User: What chemical problem does this site on the Streptomyces TipAS antibiotic-recognition domain pose for a nanobody?

Target: MSTTGGCRFAELMVAGTPVDDGAVQAEVDVHYQGVCRFWPPNAAAYKGLGRTYVDDPQFRVNFDRIAEGLAVYQRDAMVVYADARLD

Starting nanobody: QVQLQESGGGLVQAGGSLRLSCAASGTIFRFLVMGWYRQAPGKERELVAGINFLGNTNYADSVKSRFTISRDNAKNTVYLQMNSLKPEDTAVYYCAAESLLYGGTEYWGQGTQVTVSS

The predicted pose of the binder on its target:
Amino acid sequence: MSTTGGCRFAELMVAGTPVDDGAVQAEVDVHYQGVCRFWPPNAAAYKGLGRTYVDDPQFRVNFDRIAEGLAVYQRDAMVVYADARLD
Amino acid sequence: QVQLQESGGGLVQAGGSLRLSCAASGTIFRFLVMGWYRQAPGKERELVAGINFLGNTNYADSVKSRFTISRDNAKNTVYLQMNSLKPEDTAVYYCAAESLLYGGTEYWGQGTQVTVSS
Repeated sequence: MSTTGGCRFAELMVAGTPVDDGAVQAEVDVHYQGVCRFWPPNAAAYKGLGRTYVDDPQFRVNFDRIAEGLAVYQRDAMVVYADARLD
Repeated sequence: QVQLQESGGGLVQAGGSLRLSCAASGTIFRFLVMGWYRQAPGKERELVAGINFLGNTNYADSVKSRFTISRDNAKNTVYLQMNSLKPEDTAVYYCAAESLLYGGTEYWGQGTQVTVSS
């Protein structure tokens, strides 16, 4: 399973990068803009999407297959982004 | 590799209806945020409608109330029901998607021609 987006978050997580780091938040912005091409979530909706990555078994298994703990890491990074940048 | 296959385009008289379909393969369908873009001759490609895995929708103002996007997760397919068609709706319609897992990459279908005659 080779991905640009998932691999980038996984690389940052493995390097020990905090979720509020500018490099992590830049990757969240790329993810957010991709979603916005079709459906622009507000802060609550974007956080809800992040919760799905952790709480839904299909999402959780596929994210964590890229790297163990990735679903939680990306959810936490999305919460930071939503609180800082979205309504 | 994500693949998107459109169908349902054609020639229709003004006031008529068409239903476009887009079948997705090569990924888990729920991971896609999807929709329809269109491009008329000499114009830039524009969003028509989008839909997420929960069924939340987004529409361009020019098509609201006339077009309906929907998804059928059992068939891995997104539909665009186009009613009350106008000559201005004439364009190539593209199915498009972004993966929630593999963000930053746009996936596009080959396009299907919709022609609305007066």

Reply: The largely helical site mixes aromatic and aliphatic side chains with charged ones, so a binder must cover greasy surface while accommodating nearby charges. Every structure and binding verdict here comes from computation, not measurement. Numbering runs sequentially along each chain, without an antibody scheme. Each round changes the parent, the best binder so far.

User: Before I order G50A+L101V, does it hurt binding?

Reply: Yes, predicted binding suffers badly. Ala50 presses against target Phe38, while binder Asn52 and Asn58 lose their packing against target Trp39. The shorter Val101 gains target Phe59 but gives up Asn62 and Ile66.

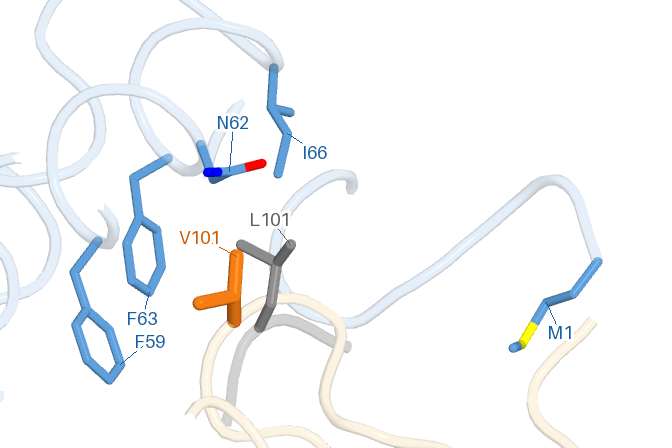
L101V near target Phe59, Asn62, Phe63 and Ile66, with the old side chain gray, the new one orange and the target blue. Throughout, dashed lines are the polar contacts of just the one model drawn; the text follows the consensus of the predictions, so the two can differ.

User: Would G50V+N52I outcompete the parent?

Reply: No, it is predicted to lose heavily. Val50 leans on target Phe38 and Ile52 keeps target Trp39, but the nanobody shifts and its Phe31 loses its contacts. Bulk at position 50 may push it out of place.

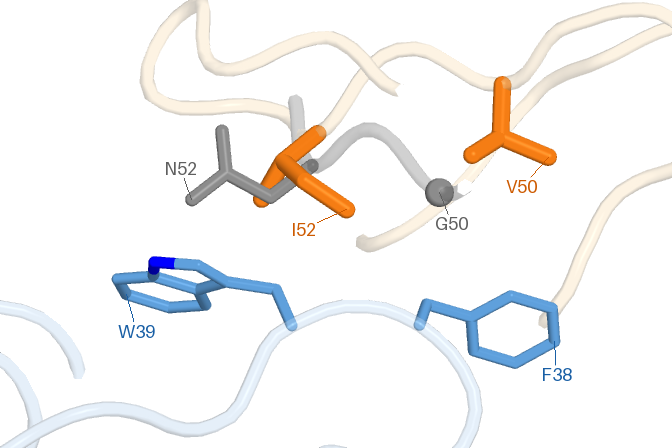
G50V+N52I beside target Phe38 and Trp39.

User: Is G50R+N56D+E98H+Y102F expected to increase affinity?

Reply: No, a large decrease is expected. No reliable bound structure emerges, so contacts cannot explain it.

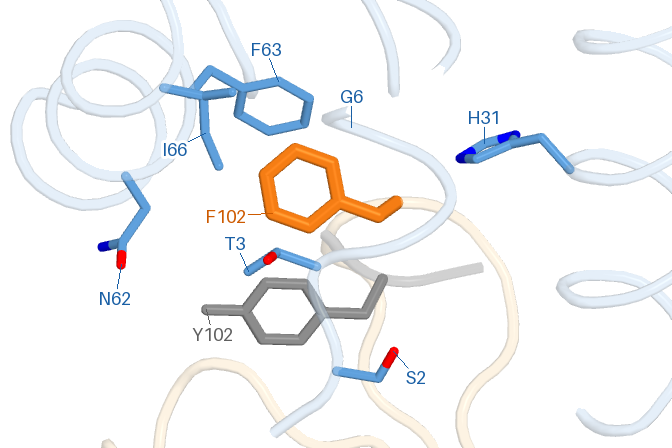
Y102F with target Thr3, His31 and Ile66.

User: Is R30K+N52L+E98L tolerated without loss of affinity?

Reply: Yes, and predicted affinity even improves, making this the parent. Lys30 preserves the salt bridge to target Asp56, and Leu52 lies against target Trp39. Leu98 surrenders a salt bridge to target Arg37 but adds Val35 to its contacts with Gly34 and Phe38. Leucines plausibly suit this nonpolar patch, though no change is isolated.

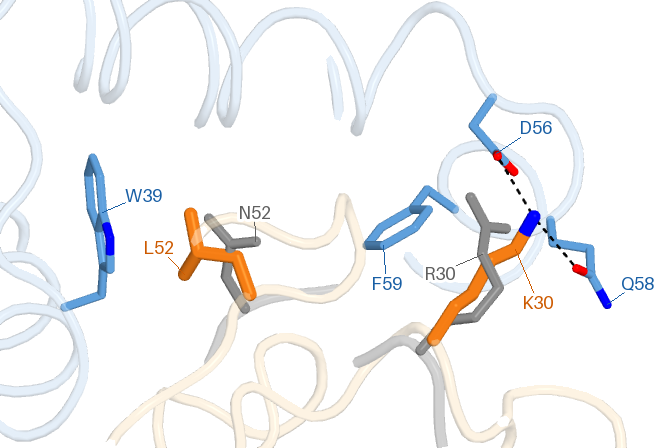
R30K+N52L with target Trp39, Asp56, Gln58 and Phe59.

User: Should K30R+L52N+L98D be avoided?

Reply: Yes, modelled binding drops. Positions 30 and 52 revert, while Asp98 pairs with target Arg37 and loses Val35. The salt bridge apparently does not repay the lost nonpolar contact.

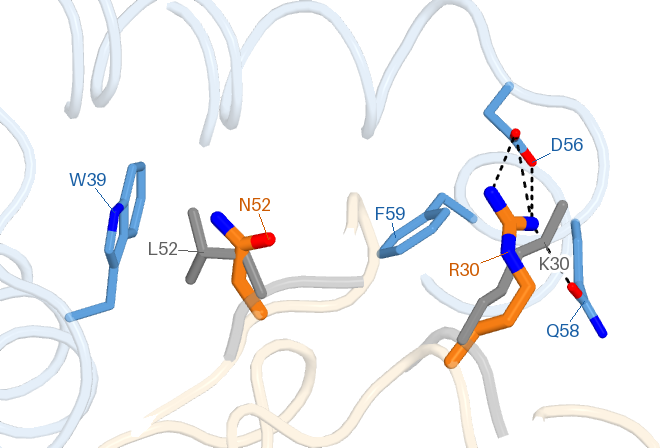
K30R+L52N with target Trp39, Asp56, Gln58 and Phe59.

User: How does binding shift, if at all, with F31L+N56R?

Reply: It shows no real shift in the prediction, so the parent stays. Leu31 lets go of target Gln58 but holds Phe59 and Asn62, and Arg56 still meets target Trp39. A ring at 31 seems dispensable.

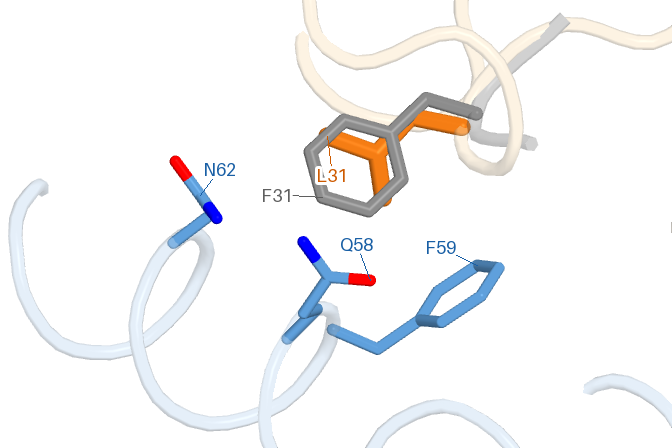
F31L beside target Gln58, Phe59 and Asn62.

User: Before F31Y+V33D+L52I goes on my order sheet, does it hurt binding?

Reply: Yes, predicted binding suffers severely. The binder's placement is too uncertain to read contacts, but Asp33 puts a charge where valine touches target Phe38, which is probably costly.

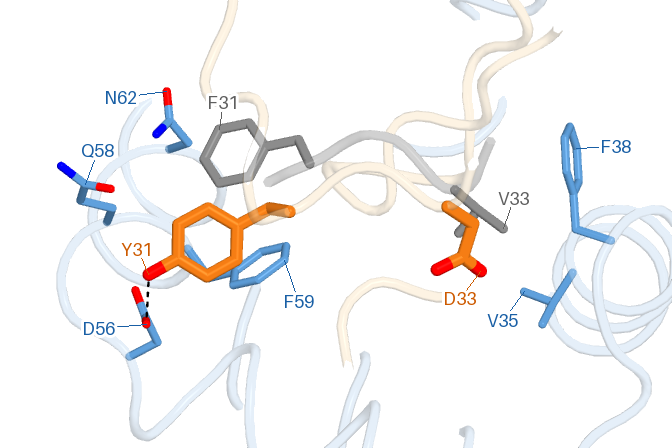
F31Y+V33D with target Val35, Phe38 and Phe59.

User: Would G35Q+G50N+F53W+T57R beat the parent to the target?

Reply: No, it is expected to lose by far, and no dependable docking arrangement appears. Both of these parent glycines lie at the edge of target Phe38, so crowding is one possibility.

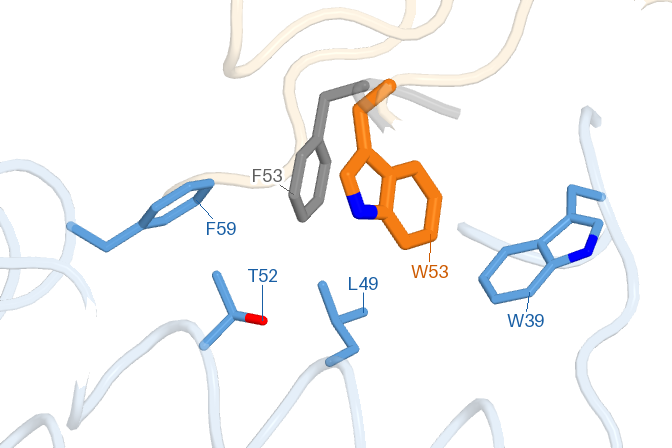
F53W among target Trp39, Leu49, Thr52 and Phe59.

User: Should I expect higher affinity from F31Y+L52A+N56K+L101I?

Reply: No, a steep decrease is expected. Tyr31 hydrogen-bonds to target Asn62 and the Gln58 backbone, but Ile101 swaps target Ile66 for Phe59. Binder Phe53 loses target Phe59, and binder Leu100 loses target Tyr53. The new polar bonds seem insufficient to offset the disturbed packing.

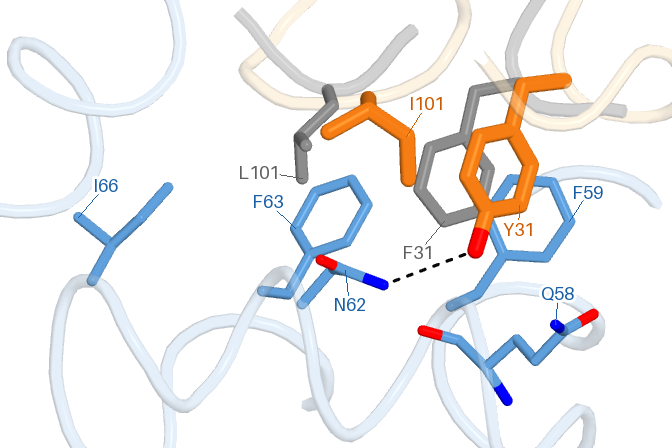
F31Y+L101I with target Gln58, Phe59, Asn62 and Ile66.

User: Can the binder tolerate F31L+L98F+L101F?

Reply: Yes, with computed affinity about unchanged, so the parent stays. Phe98 additionally reaches target His31 and Phe101 keeps the leucine's partners, while binder Leu100 loses target Tyr53. Both rings appear to fit, without net benefit in this combination.

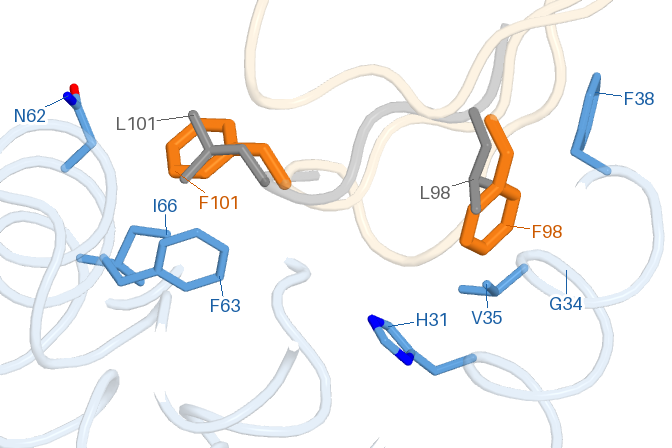
L98F+L101F with target His31, Phe38, Phe63 and Ile66.

User: Should I steer clear of F31L+V33L+L98D+E106D?

Reply: Yes, predicted binding drops. Leu33 gains target Val35, but Asp98 loses target Gly34 and Val35. Asp106 keeps its salt bridge to target Arg37 without nestling against it. Again, charge at 98 looks a poor substitute for leucine.

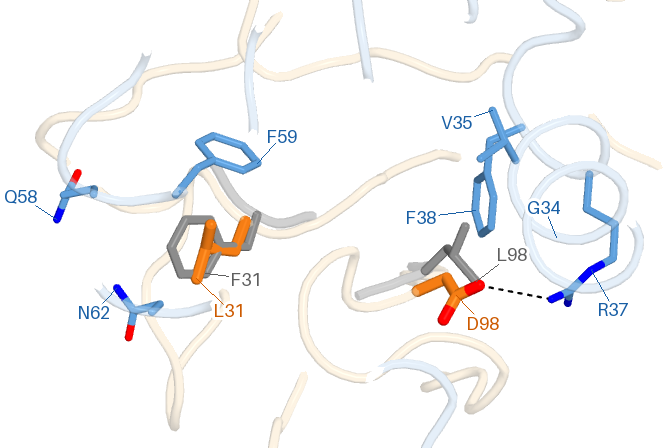
F31L+L98D with target Val35, Arg37, Phe38 and Phe59.

User: Can you tell me how binding moves, if at all, with G35D+L100Y?

Reply: It moves sharply downward in the model. Asp35 pairs with target Arg37, but the nanobody repositions, and Tyr100 leaves target Leu49, Tyr53 and Phe59 for His31 and Gly34. Abandoning that hydrophobic cluster probably contributes.

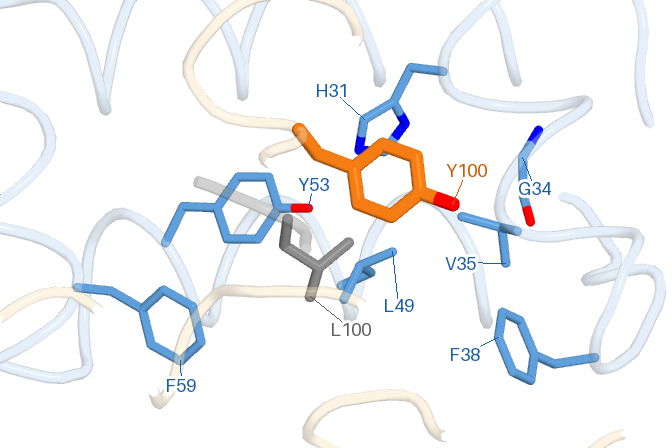
L100Y with target His31, Gly34, Leu49, Tyr53 and Phe59.

User: Before I order G35L+L52Q+L98M, does it harm binding?

Reply: Yes, predicted binding suffers greatly. Gln52 and Met98 keep the existing partners. Leu35 meets target Phe38 as binder Leu47 loses it, and binder Tyr37 loses its hydrogen bond to the target Arg37 backbone. A side chain at 35 may disrupt these framework contacts.

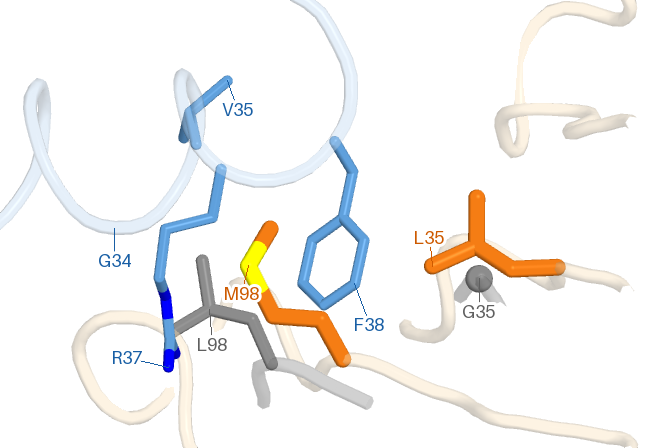
G35L+L98M beside target Gly34, Val35, Arg37 and Phe38.

User: Would G35N+G50N+L100V outcompete the parent?

Reply: No, it is predicted to fall far behind. Both asparagines engage target Phe38, but the binder shifts and the same framework contacts disappear. Val100 trades packing against target Tyr53 for a backbone hydrogen bond.

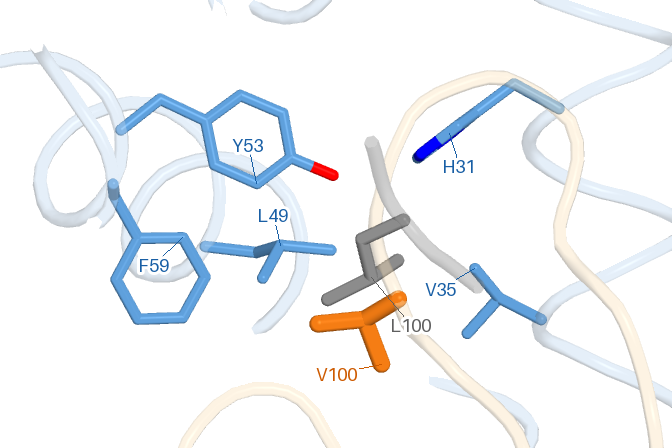
L100V among target Leu49, Tyr53 and Phe59.

User: Is F31L+V33I expected to raise affinity?

Reply: Yes, an increase is expected, and this becomes the parent. Leu31 holds target Phe59 and Asn62, while Ile33 extends from target Phe38 to Val35. Binder Tyr37 and Glu106 also close against Phe38. Isoleucine's extra carbon may fill a gap, though neither change is tested alone.

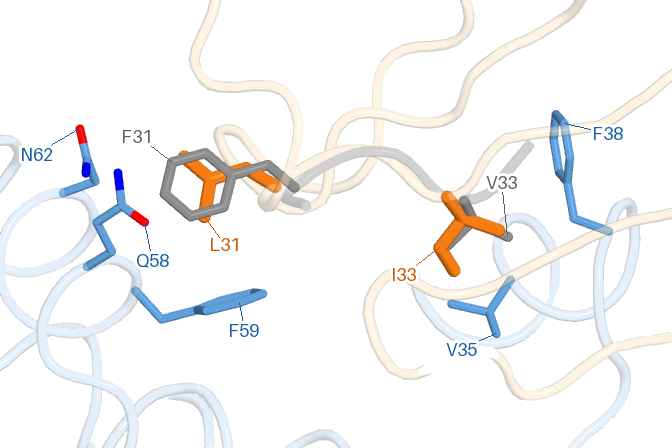
F31L+V33I with target Val35, Phe38, Phe59 and Asn62.

User: Is L52I+A96R+L101I+Y102H tolerated?

Reply: Yes, predicted affinity is essentially unchanged, so the parent stays. Arg96 brings a like charge near target Arg37, Ile101 retains only target Phe63, and His102 loses target Ile66. The contacts do not explain why this costs so little.

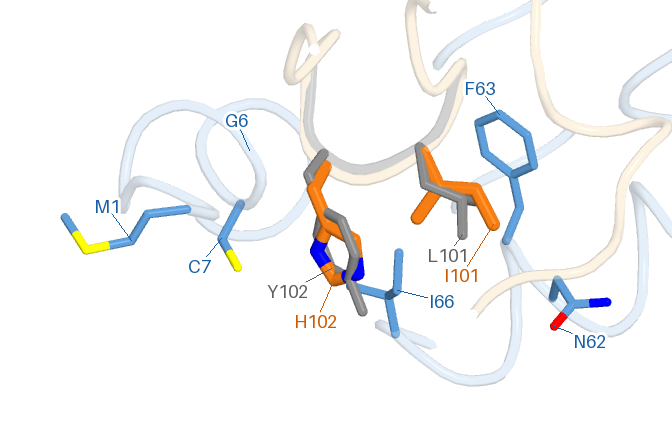
L101I+Y102H with target Gly6, Asn62, Phe63 and Ile66.

User: Should N56S+T57A+Y102R+G103S be avoided?

Reply: No, it boosts predicted binding and becomes the parent. Ser56 adds a backbone hydrogen bond with target Trp39, and Ser103 rests against target Phe9 and His31, where glycine only grazes the surface. These gains may outweigh Arg102 losing target Ile66. Position 57 remains peripheral.

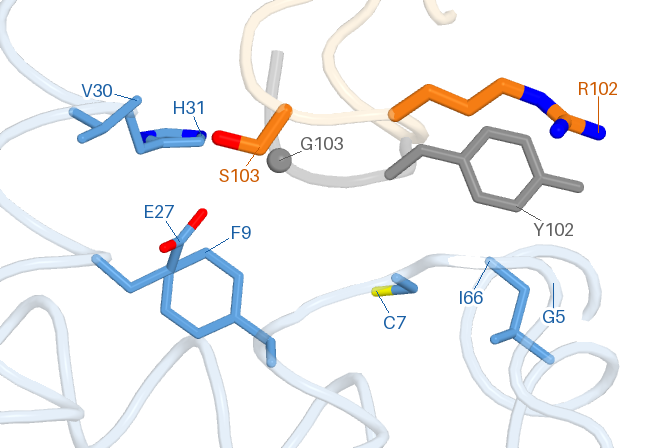
Y102R+G103S with target Gly5, Phe9, His31 and Ile66.

User: How does L52T+L54D+A57T+S103T shift binding, if at all?

Reply: Modelled binding stays about level, so the parent stands. Thr52 keeps target Trp39, Thr103 exchanges target Phe9 for Val30, and binder Ser56 loses its backbone hydrogen bond. Positions 54 and 57 make little or no contact, which may explain their tolerance.

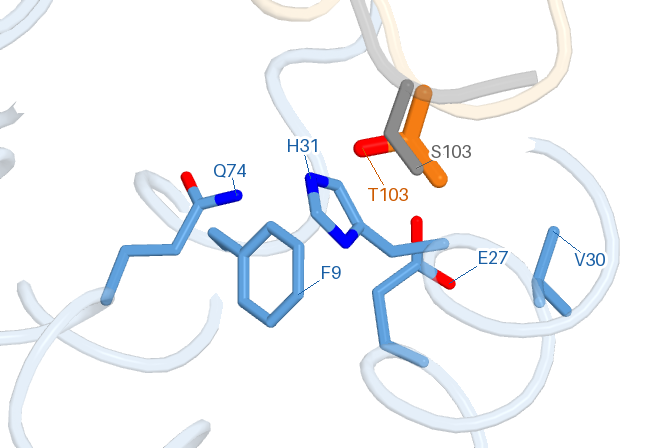
S103T near target Phe9, Val30 and His31.

User: Which design is best overall?

Reply: The one carrying R30K+F31L+V33I+N52L+N56S+T57A+E98L+Y102R+G103S, which is predicted to bind far better than the start, with a confidently modelled interface.

Its sequence: QVQLQESGGGLVQAGGSLRLSCAASGTIFKLLIMGWYRQAPGKERELVAGILFLGSANYADSVKSRFTISRDNAKNTVYLQMNSLKPEDTAVYYCAALSLLRSGTEYWGQGTQVTVSS

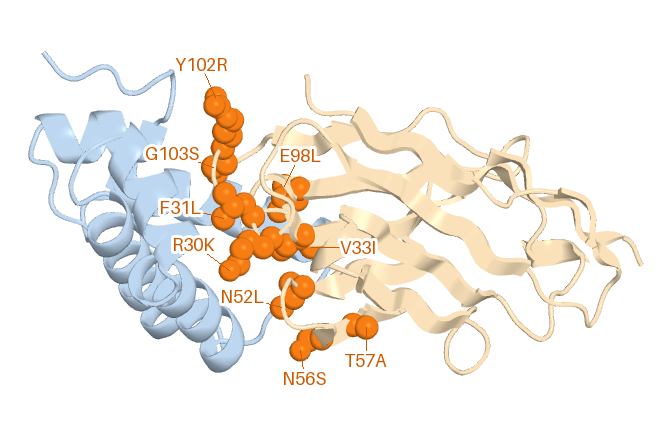
The whole final complex, with the target pale blue, the binder pale orange and side chains differing from the start as orange spheres.

User: What does this target want from a binder?

Reply: The predictions favor nonpolar cover around target Val35, Phe38 and Trp39, supplied by binder Ile33, Leu98 and Leu52 with framework Tyr37 and Leu47. They also favor hydrophobic side chains at binder 31, 100 and 101, all leucines here, against target Leu49, Tyr53, Phe59, Phe63 and Ile66.

Polar contacts complete the favored interface. Binder Lys30 and Glu106 pair with target Asp56 and Arg37, binder Tyr37 and Asn58 hydrogen-bond to the target backbone, and small serines fit at 56 and 103.

The predictions disfavor aspartate at binder 33, acids at 98, and replacing Leu100 with tyrosine or valine. Above all, they favor keeping binder Gly35 and Gly50, probably to leave room for target Phe38, since every variant replacing either fares far worse. Because the changes always come in groups, these preferences remain inferences.